The target is a cyclic nucleotide-binding domain-containing protein from an Acidobacteriota bacterium. Its site is mostly helical, with hydrophobic side chains among charged and polar ones.

Target sequence: MRNTLVIFGQLTDDDVVWLTEAGAPRRLAVGVQLIEEGTPVQFVYLLLDGEAKVTTGENGQTDVARLRAGDMIGEMSFVDASPPSASVTTTVDSMVLEIPRHALERRLQADSGFASRFFQALAMLLSDRLRQTMDRFKDTGRNAAENALAIDELDPNVLEVVTRAGERFERLLKASREKLLN

Starting minibinder, 68 residues: SSVMEEAYKQFMQWVAERLSGGVEYEVEVEDGKITITKISDEEVDPLTQELLDKLARKLSKKLKEISQ

The predicted pose of the binder on its target:
Amino acid sequence: MRNTLVIFGQLTDDDVVWLTEAGAPRRLAVGVQLIEEGTPVQFVYLLLDGEAKVTTGENGQTDVARLRAGDMIGEMSFVDASPPSASVTTTVDSMVLEIPRHALERRLQADSGFASRFFQALAMLLSDRLRQTMDRFKDTGRNAAENALAIDELDPNVLEVVTRAGERFERLLKASREKLLN
Amino acid sequence: SSVMEEAYKQFMQWVAERLSGGVEYEVEVEDGKITITKISDEEVDPLTQELLDKLARKLSKKLKEISQ
């Protein structure tokens, strides 16, 4: 499941407004490092357009994953005290929403509804990642692909959640673009 | 703060139930330490239990960091 659909599926429209006000949109050239392996996270990013790679090891030689528009970056720092185990670097010209981690932390502490929705989204993301890893370890090849296809054939209630998540992301993208023009 | 303690408690509970396939856990927070206890008699895969125990330890460290 895409991070965008999980996170924006749990947030309200007012939560999205807060993110656009708390965050600063940034245009980034290719090769900009957003997260450095071993360095504490100071910002959480939402990738609005473009692509980034996740790398580990000396000089970023091991390519672990690719991130696309709608992916959140640095959000796991709220549930893991360890410094990042990988670096995140843009691979094309990109646009992000840069959210100060301390601002997000203050919002979480001040608004229990927001905190509940945010951590529920994180719980869904983390459990899906862990389950997919466990399924690959235990099963020689079927469960992750079939589960992804089953999501595409959803009952009407789940489809409504997915649609609303997409609408929330598009509003955030529009607001961020407007902020950049001014 | 008590908002963040409750948020981490709920987070741990949601992850445990989702990762175990719906097995219910009780989560307690005492002095910044998060512990989980399986309420159901259903068996949980040992790898799953190990990951949940590791997650509880990571969350405990994070909660103590916030409480400073």

Structures and outcomes here are computed rather than measured, with each effect taken from a comparison of modelled interfaces. Every mutant is built on, and compared with, the best binder so far, called the working design. Mutated residues always belong to the binder, and their contact partners to the target.

## Mutant 1

Arg18, in helix 1, touches target Met124, Ser127 and Arg131 and salt-bridges Asp128. Is arginine 18 to glutamate likely to harm binding?

Prediction: No, it is likely neutral, and is not kept. Glu18 loses Met124 and Asp128 but salt-bridges Arg131, so one charge pair may replace another.

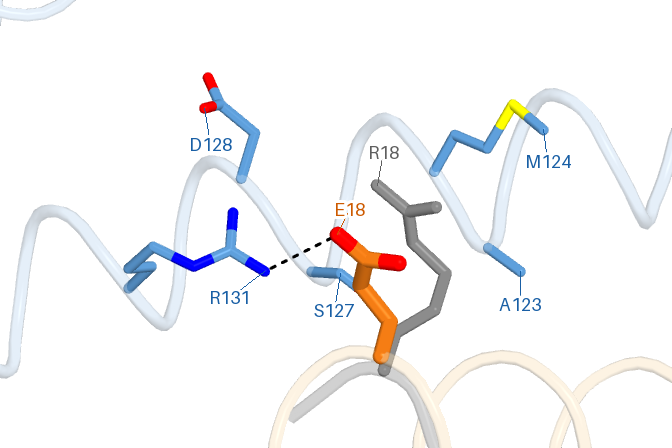
Arginine 18 (gray) to glutamate (orange), with target residues including Asp128 and Arg131 in blue. Each close-up shows one of several predicted models, with close polar atoms joined by dashes; the text follows the consensus of the predictions, so the two can differ.

## Mutant 2

Gln10 hydrogen-bonds to target Ser116, and Leu55, in helix 2, rests against Leu126. What happens with glutamine 10 to asparagine and leucine 55 to serine?

Prediction: Modelled binding gets much weaker, with no reliable pose. The shorter side chains may fail to reach their partners.

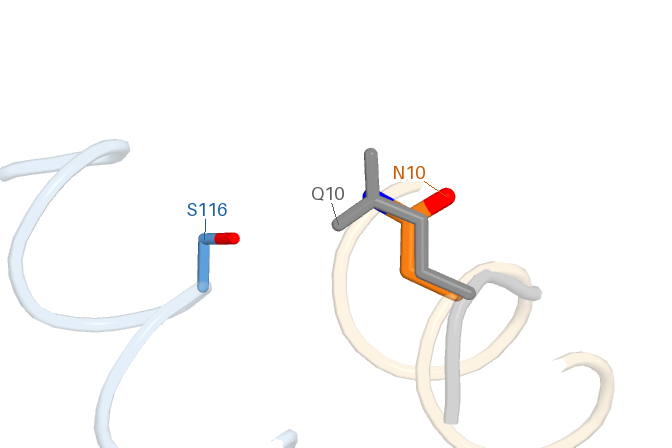
Glutamine 10 to asparagine beside target Ser116, overlaid on the earlier pose.

## Mutant 3

Glu50 and Lys54, in helix 2, make no lasting target contact. How do glutamate 50 to alanine and lysine 54 to glutamate affect the bound state?

Prediction: The modelled complex is greatly stabilised, and this becomes the working design. Neither new residue steadily touches the target, while binder Leu19 trades Met134 for Ser127. These contacts do not explain the gain.

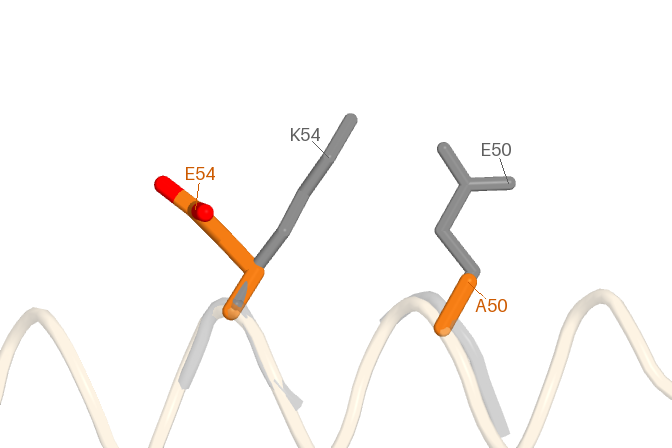
Glutamate 50 to alanine and lysine 54 to glutamate, with no target residue close enough to draw.

## Mutant 4

Met4 lies against target Leu108, Gln109 and Phe119, Gln10 grazes Ser116, and Arg18 pairs with Asp128. Should methionine 4 to phenylalanine, glutamine 10 to phenylalanine and arginine 18 to tyrosine increase affinity?

Prediction: No; a large decrease is expected. The pose becomes uncertain, perhaps because three rigid rings crowd helix 1's binding face.

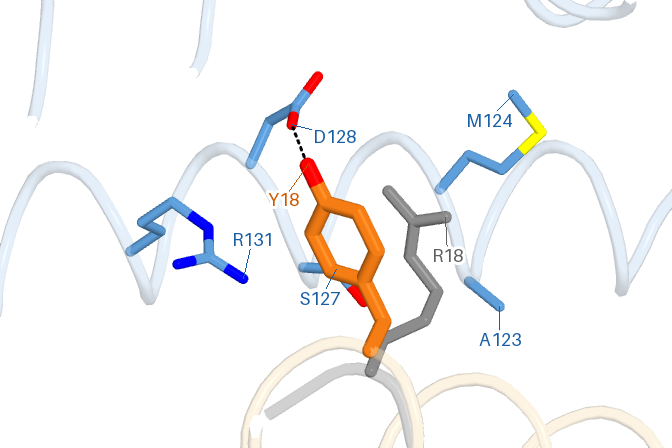
Arginine 18 to tyrosine near target Met124, Asp128 and Arg131.

## Mutant 5

Met4 contacts target Leu108 and Phe119, Leu19 meets Ser127 and Leu130, and Lys58 salt-bridges Asp80. What would you expect from methionine 4 to alanine, leucine 19 to methionine and lysine 58 to arginine?

Prediction: Much weaker binding is expected, and no dependable pose emerges. Alanine may leave a hydrophobic patch uncovered, though either other mutation could contribute.

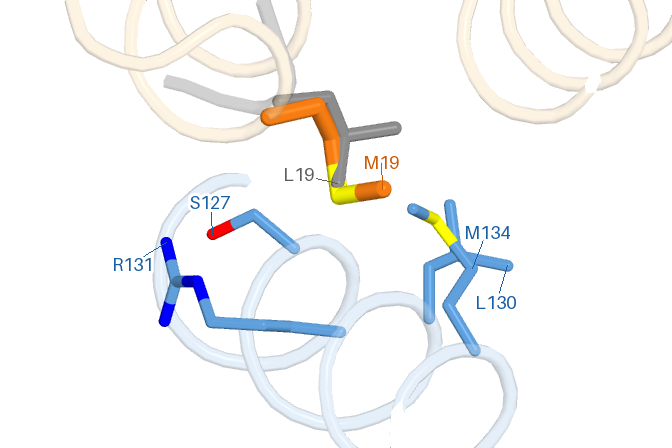
Leucine 19 to methionine near target Ser127, Leu130 and Met134.

## Mutant 6

Ala7 sits against target Phe119, Leu19 against Leu130, and Lys58 against Asp80. How would you summarise the effect of alanine 7 to leucine, leucine 19 to glutamate and lysine 58 to glutamine?

Prediction: Greatly reduced binding in the model, without a settled pose. Crowding, a buried charge and a lost salt bridge are all plausible causes.

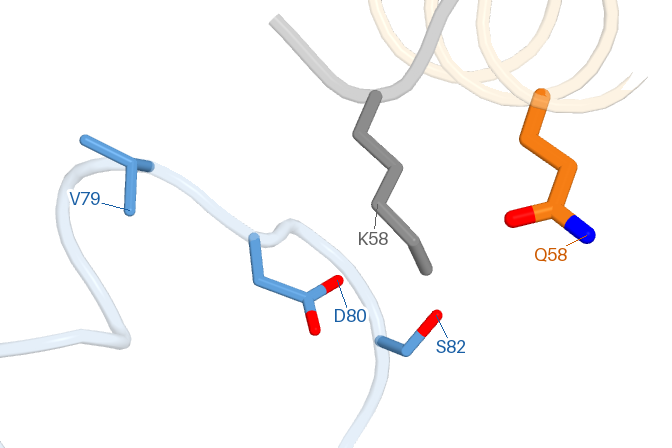
Lysine 58 to glutamine near target Val79 and Asp80, overlaid on the earlier pose.

## Mutant 7

Arg18 bonds to target Ser127 and Asp128, Lys61 grazes Ala81, and Ile66 brushes Glu105 and Gln109. Are arginine 18 to glycine, lysine 61 to arginine and isoleucine 66 to glutamate likely to harm binding?

Prediction: Yes, harm is predicted. Gly18 retains only its backbone hydrogen bond to Arg131, Arg61 still grazes Ala81, and Glu66 approaches Glu105. Lost contacts and like-charge repulsion may both contribute.

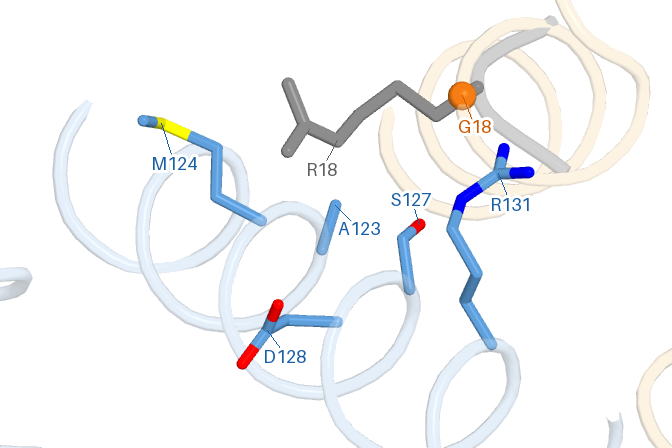
Arginine 18 to glycine near target Ser127, Asp128 and Arg131.

## Mutant 8

Phe11 nestles among target Val79, Phe119, Leu122, Ala123 and Leu126, while Glu65 skims Ala81. What happens with phenylalanine 11 to isoleucine and glutamate 65 to aspartate?

Prediction: Computed binding gets much weaker, and the binder cannot be placed reliably. Isoleucine probably underfills the ring's pocket, though its effect is not isolated.

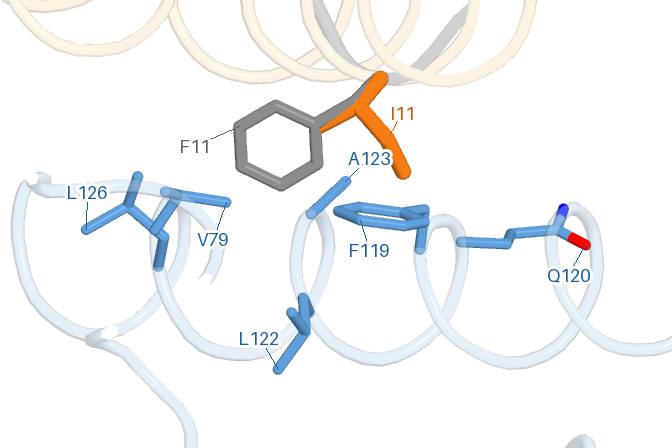
Phenylalanine 11 to isoleucine among target Val79, Phe119 and Leu126, overlaid on the earlier pose.

## Mutant 9

Ala7 and Phe11, a helical turn apart, both touch target Phe119. How do alanine 7 to isoleucine and phenylalanine 11 to tryptophan affect the bound state?

Prediction: It is strongly destabilised in the model, leaving no trustworthy pose. Both side chains grow, which may overfill this hydrophobic region.

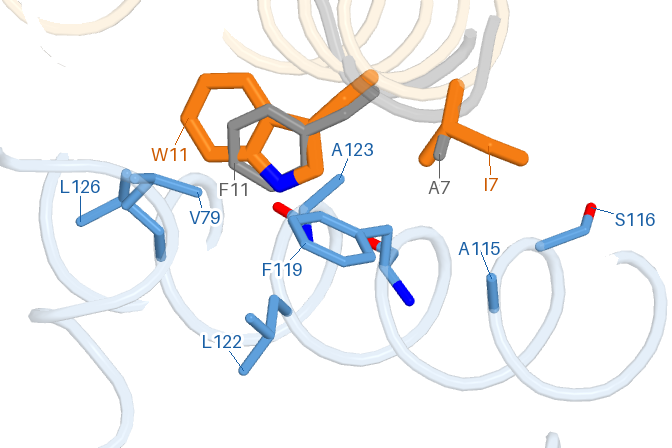
Alanine 7 to isoleucine and phenylalanine 11 to tryptophan around target Phe119 and Leu122.

## Mutant 10

Trp14, in helix 1, covers target Phe119, Gln120 and Ala123. Is tryptophan 14 to isoleucine expected to increase affinity?

Prediction: Yes, an increase is expected, and the mutation is kept. Ile14 retains Gln120 and Ala123, and binder Leu19 gains a backbone hydrogen bond to Arg131. The smaller side chain may let the helix seat better.

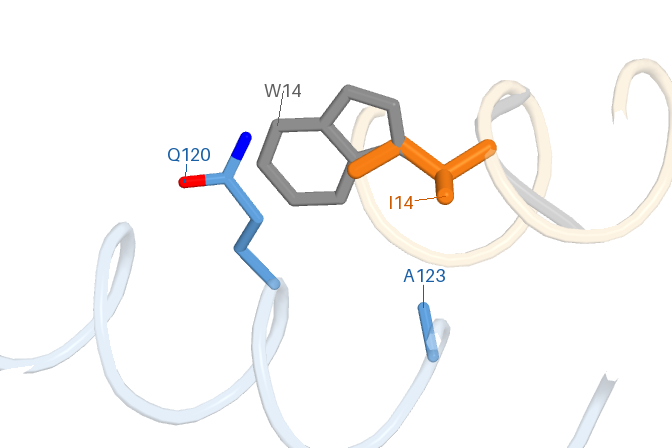
Tryptophan 14 to isoleucine beside target Gln120 and Ala123, with the old binder overlaid on the new pose.

## Mutant 11

Val3 touches target Ser112, Ala7 touches Phe119, and Leu51 now meets Met134, Val161, Val162 and Ala165. What would you expect from valine 3 to isoleucine, alanine 7 to glycine and leucine 51 to valine?

Prediction: Stronger binding is expected, and all three are kept. Ile3 adds Ala110, Gly7 only grazes Phe119, and Val51 trades Val161 for Leu130. Binder Gln10 gains a hydrogen bond to Ser116's backbone, and binder Val15 reaches Ser127, although Leu19 loses its new bond. The fit may be closer, but no single mutation can be credited.

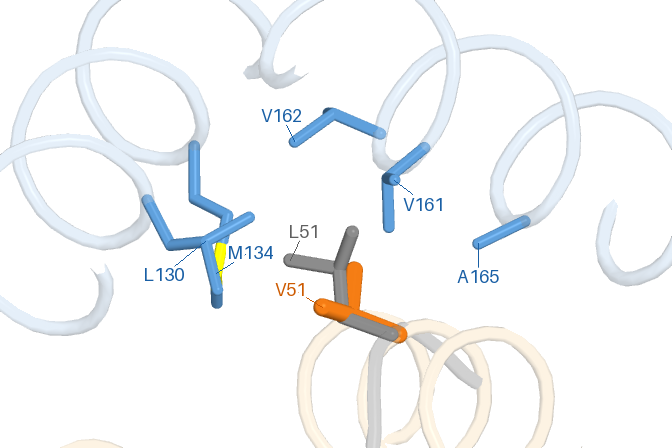
Leucine 51 to valine among target Leu130, Met134, Val162 and Ala165.

## Mutant 12

Gln10 hydrogen-bonds to target Ser116, Val15 meets Ala123 and Ser127, and Ile66 brushes Glu105 and Gln109. What is the consequence of glutamine 10 to leucine, valine 15 to isoleucine and isoleucine 66 to leucine?

Prediction: Essentially unaltered computed binding, so the working design stays. Leu10 loses the hydrogen bonds, and Ile15 gains Leu126 as binder Leu55 loses it. Gains and losses may cancel.

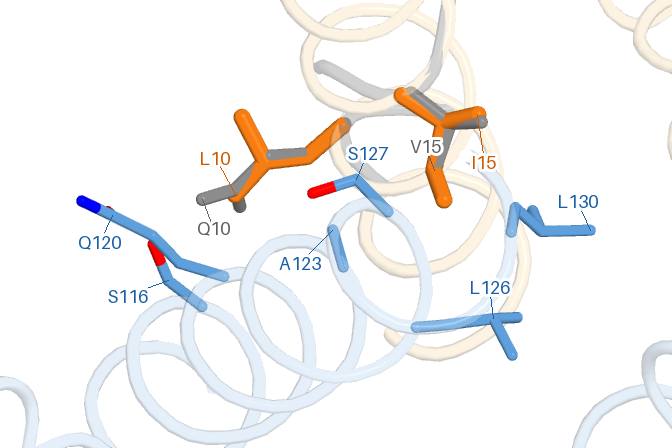
Glutamine 10 to leucine and valine 15 to isoleucine near target Ser116, Ala123 and Leu126.

## Mutant 13

Met4 contacts target Leu108, Gln109 and Phe119, Ile14 meets Gln120 and Ala123, and Arg57 lies against like-charged Arg168. Are methionine 4 to aspartate, isoleucine 14 to leucine and arginine 57 to histidine likely to harm binding?

Prediction: Yes, severe harm is predicted. Asp4 merely grazes Gln109, Leu14 keeps both partners, and His57 has no steady contact. Binder Pro46 and Ala50 also lose packing. Replacing methionine with a charge beside hydrophobic residues is a plausible cause.

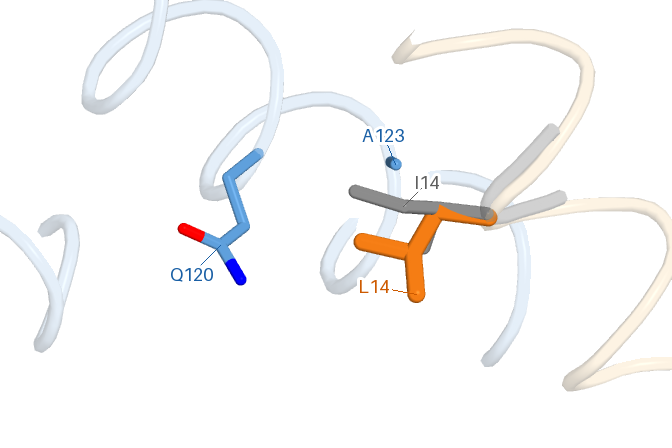
Isoleucine 14 to leucine beside target Gln120 and Ala123.

## Mutant 14

Asp53, in helix 2, has no consistent target partner. What happens to binding with aspartate 53 to glutamate?

Prediction: Nothing much in the model, and it is not kept. Glu53 carries the same charge and also lacks a partner, which probably explains this.

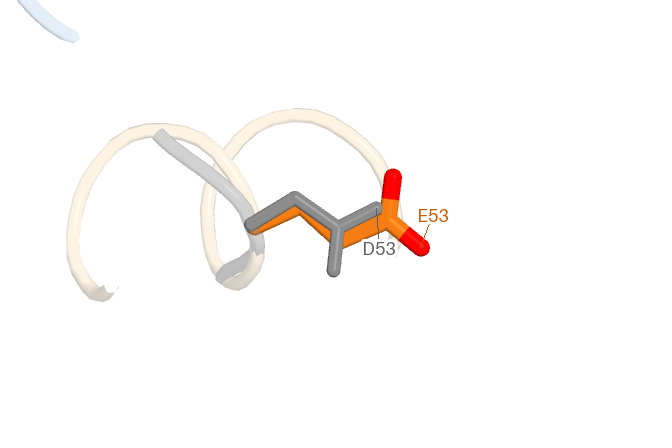
Aspartate 53 to glutamate, with no target residue close enough to draw.

## Mutant 15

Ile66, near the binder's end, lightly touches target Glu105 and Gln109. How does isoleucine 66 to leucine alone affect the bound state?

Prediction: The modelled complex is about as stable, and the working design stays. Leu66 makes the same glancing contacts, probably too slight for branching to matter.

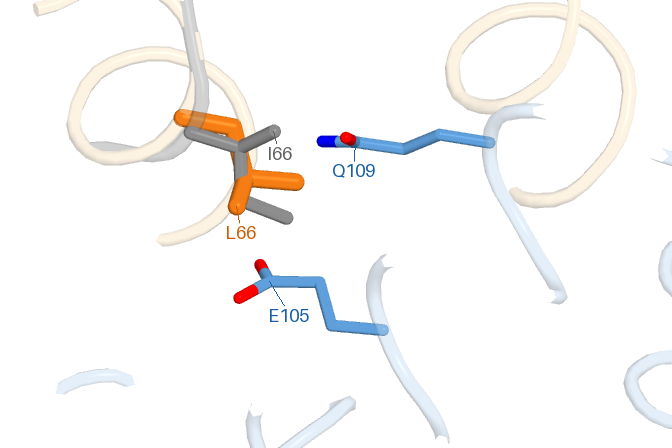
Isoleucine 66 to leucine near target Glu105 and Gln109.

## Mutant 16

Thr48, early in helix 2, rests on target Met134. Is threonine 48 to serine expected to increase affinity?

Prediction: No; little change is expected, and it is not kept. Ser48 only skims Met134 and binder Glu54 loses Arg164, but binder Leu47 picks up Met134, perhaps compensating.

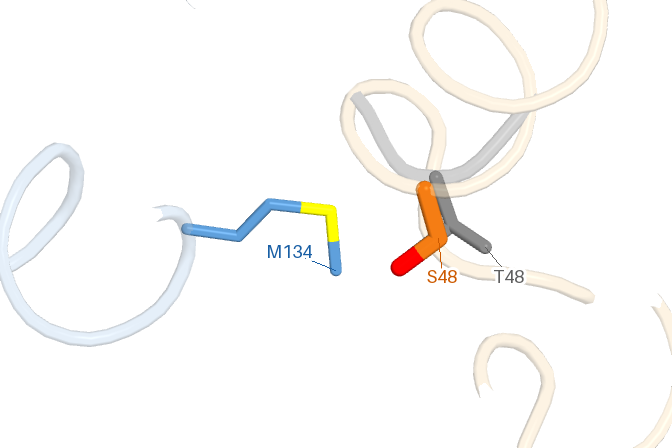
Threonine 48 to serine beside target Met134.

## Mutant 17

Met4 touches target Leu108, Gln109 and Phe119, while Arg18 and Lys58 salt-bridge Asp128 and Asp80 respectively. What would you expect from methionine 4 to valine, arginine 18 to phenylalanine and lysine 58 to methionine?

Prediction: Much weaker binding is expected. Val4 reaches only Gln109, and although Phe18 and Met58 still touch the target, both salt bridges vanish. These losses probably add up.

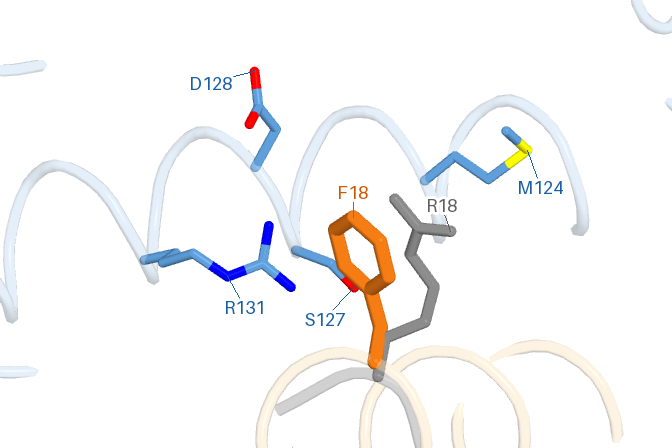
Arginine 18 to phenylalanine near target Ser127, Asp128 and Arg131.

## What the target wants

The best design overall is mutant 11, predicted to bind far better than the start. It carries Ile3, Gly7, Ile14, Ala50, Val51 and Glu54.

Final sequence: SSIMEEGYKQFMQIVAERLSGGVEYEVEVEDGKITITKISDEEVDPLTQAVLDELARKLSKKLKEISQ

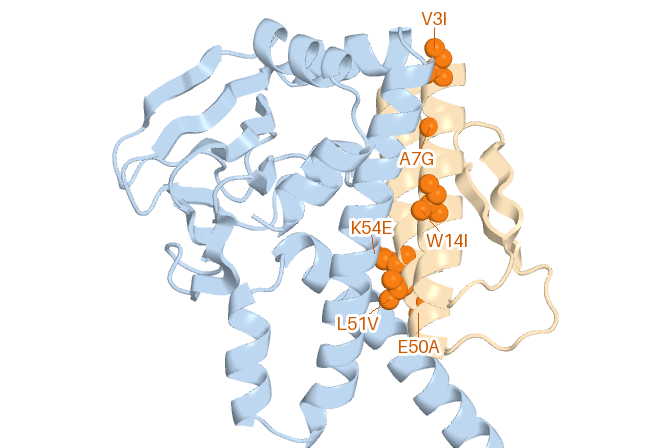
The final complex, with the target pale blue, the binder pale orange and changed side chains as orange spheres.

On binder helix 1, the predictions favor hydrophobic side chains of matched size: long Met4 against target Leu108 and Phe119, Phe11 in its pocket, Leu19 against Leu130, and a small residue at position 7. These preferences are inferred from combined mutations; only isoleucine over tryptophan at 14 is an isolated gain. Position 18 appears to suit either charge, with target Asp128 and Arg131 both available.

On helix 2, they favor compact Ala50 and Val51 near target Ala165, Lys58 paired with Asp80, and Glu54, which salt-bridges Arg168 in the final model. Positions 48, 53 and 66 tolerate conservative changes.

The predictions argue against shortening Met4, enlarging position 7, resizing Phe11, giving up the salt bridges at 18 and 58, or placing acidic residues beside hydrophobic patches or target Glu105.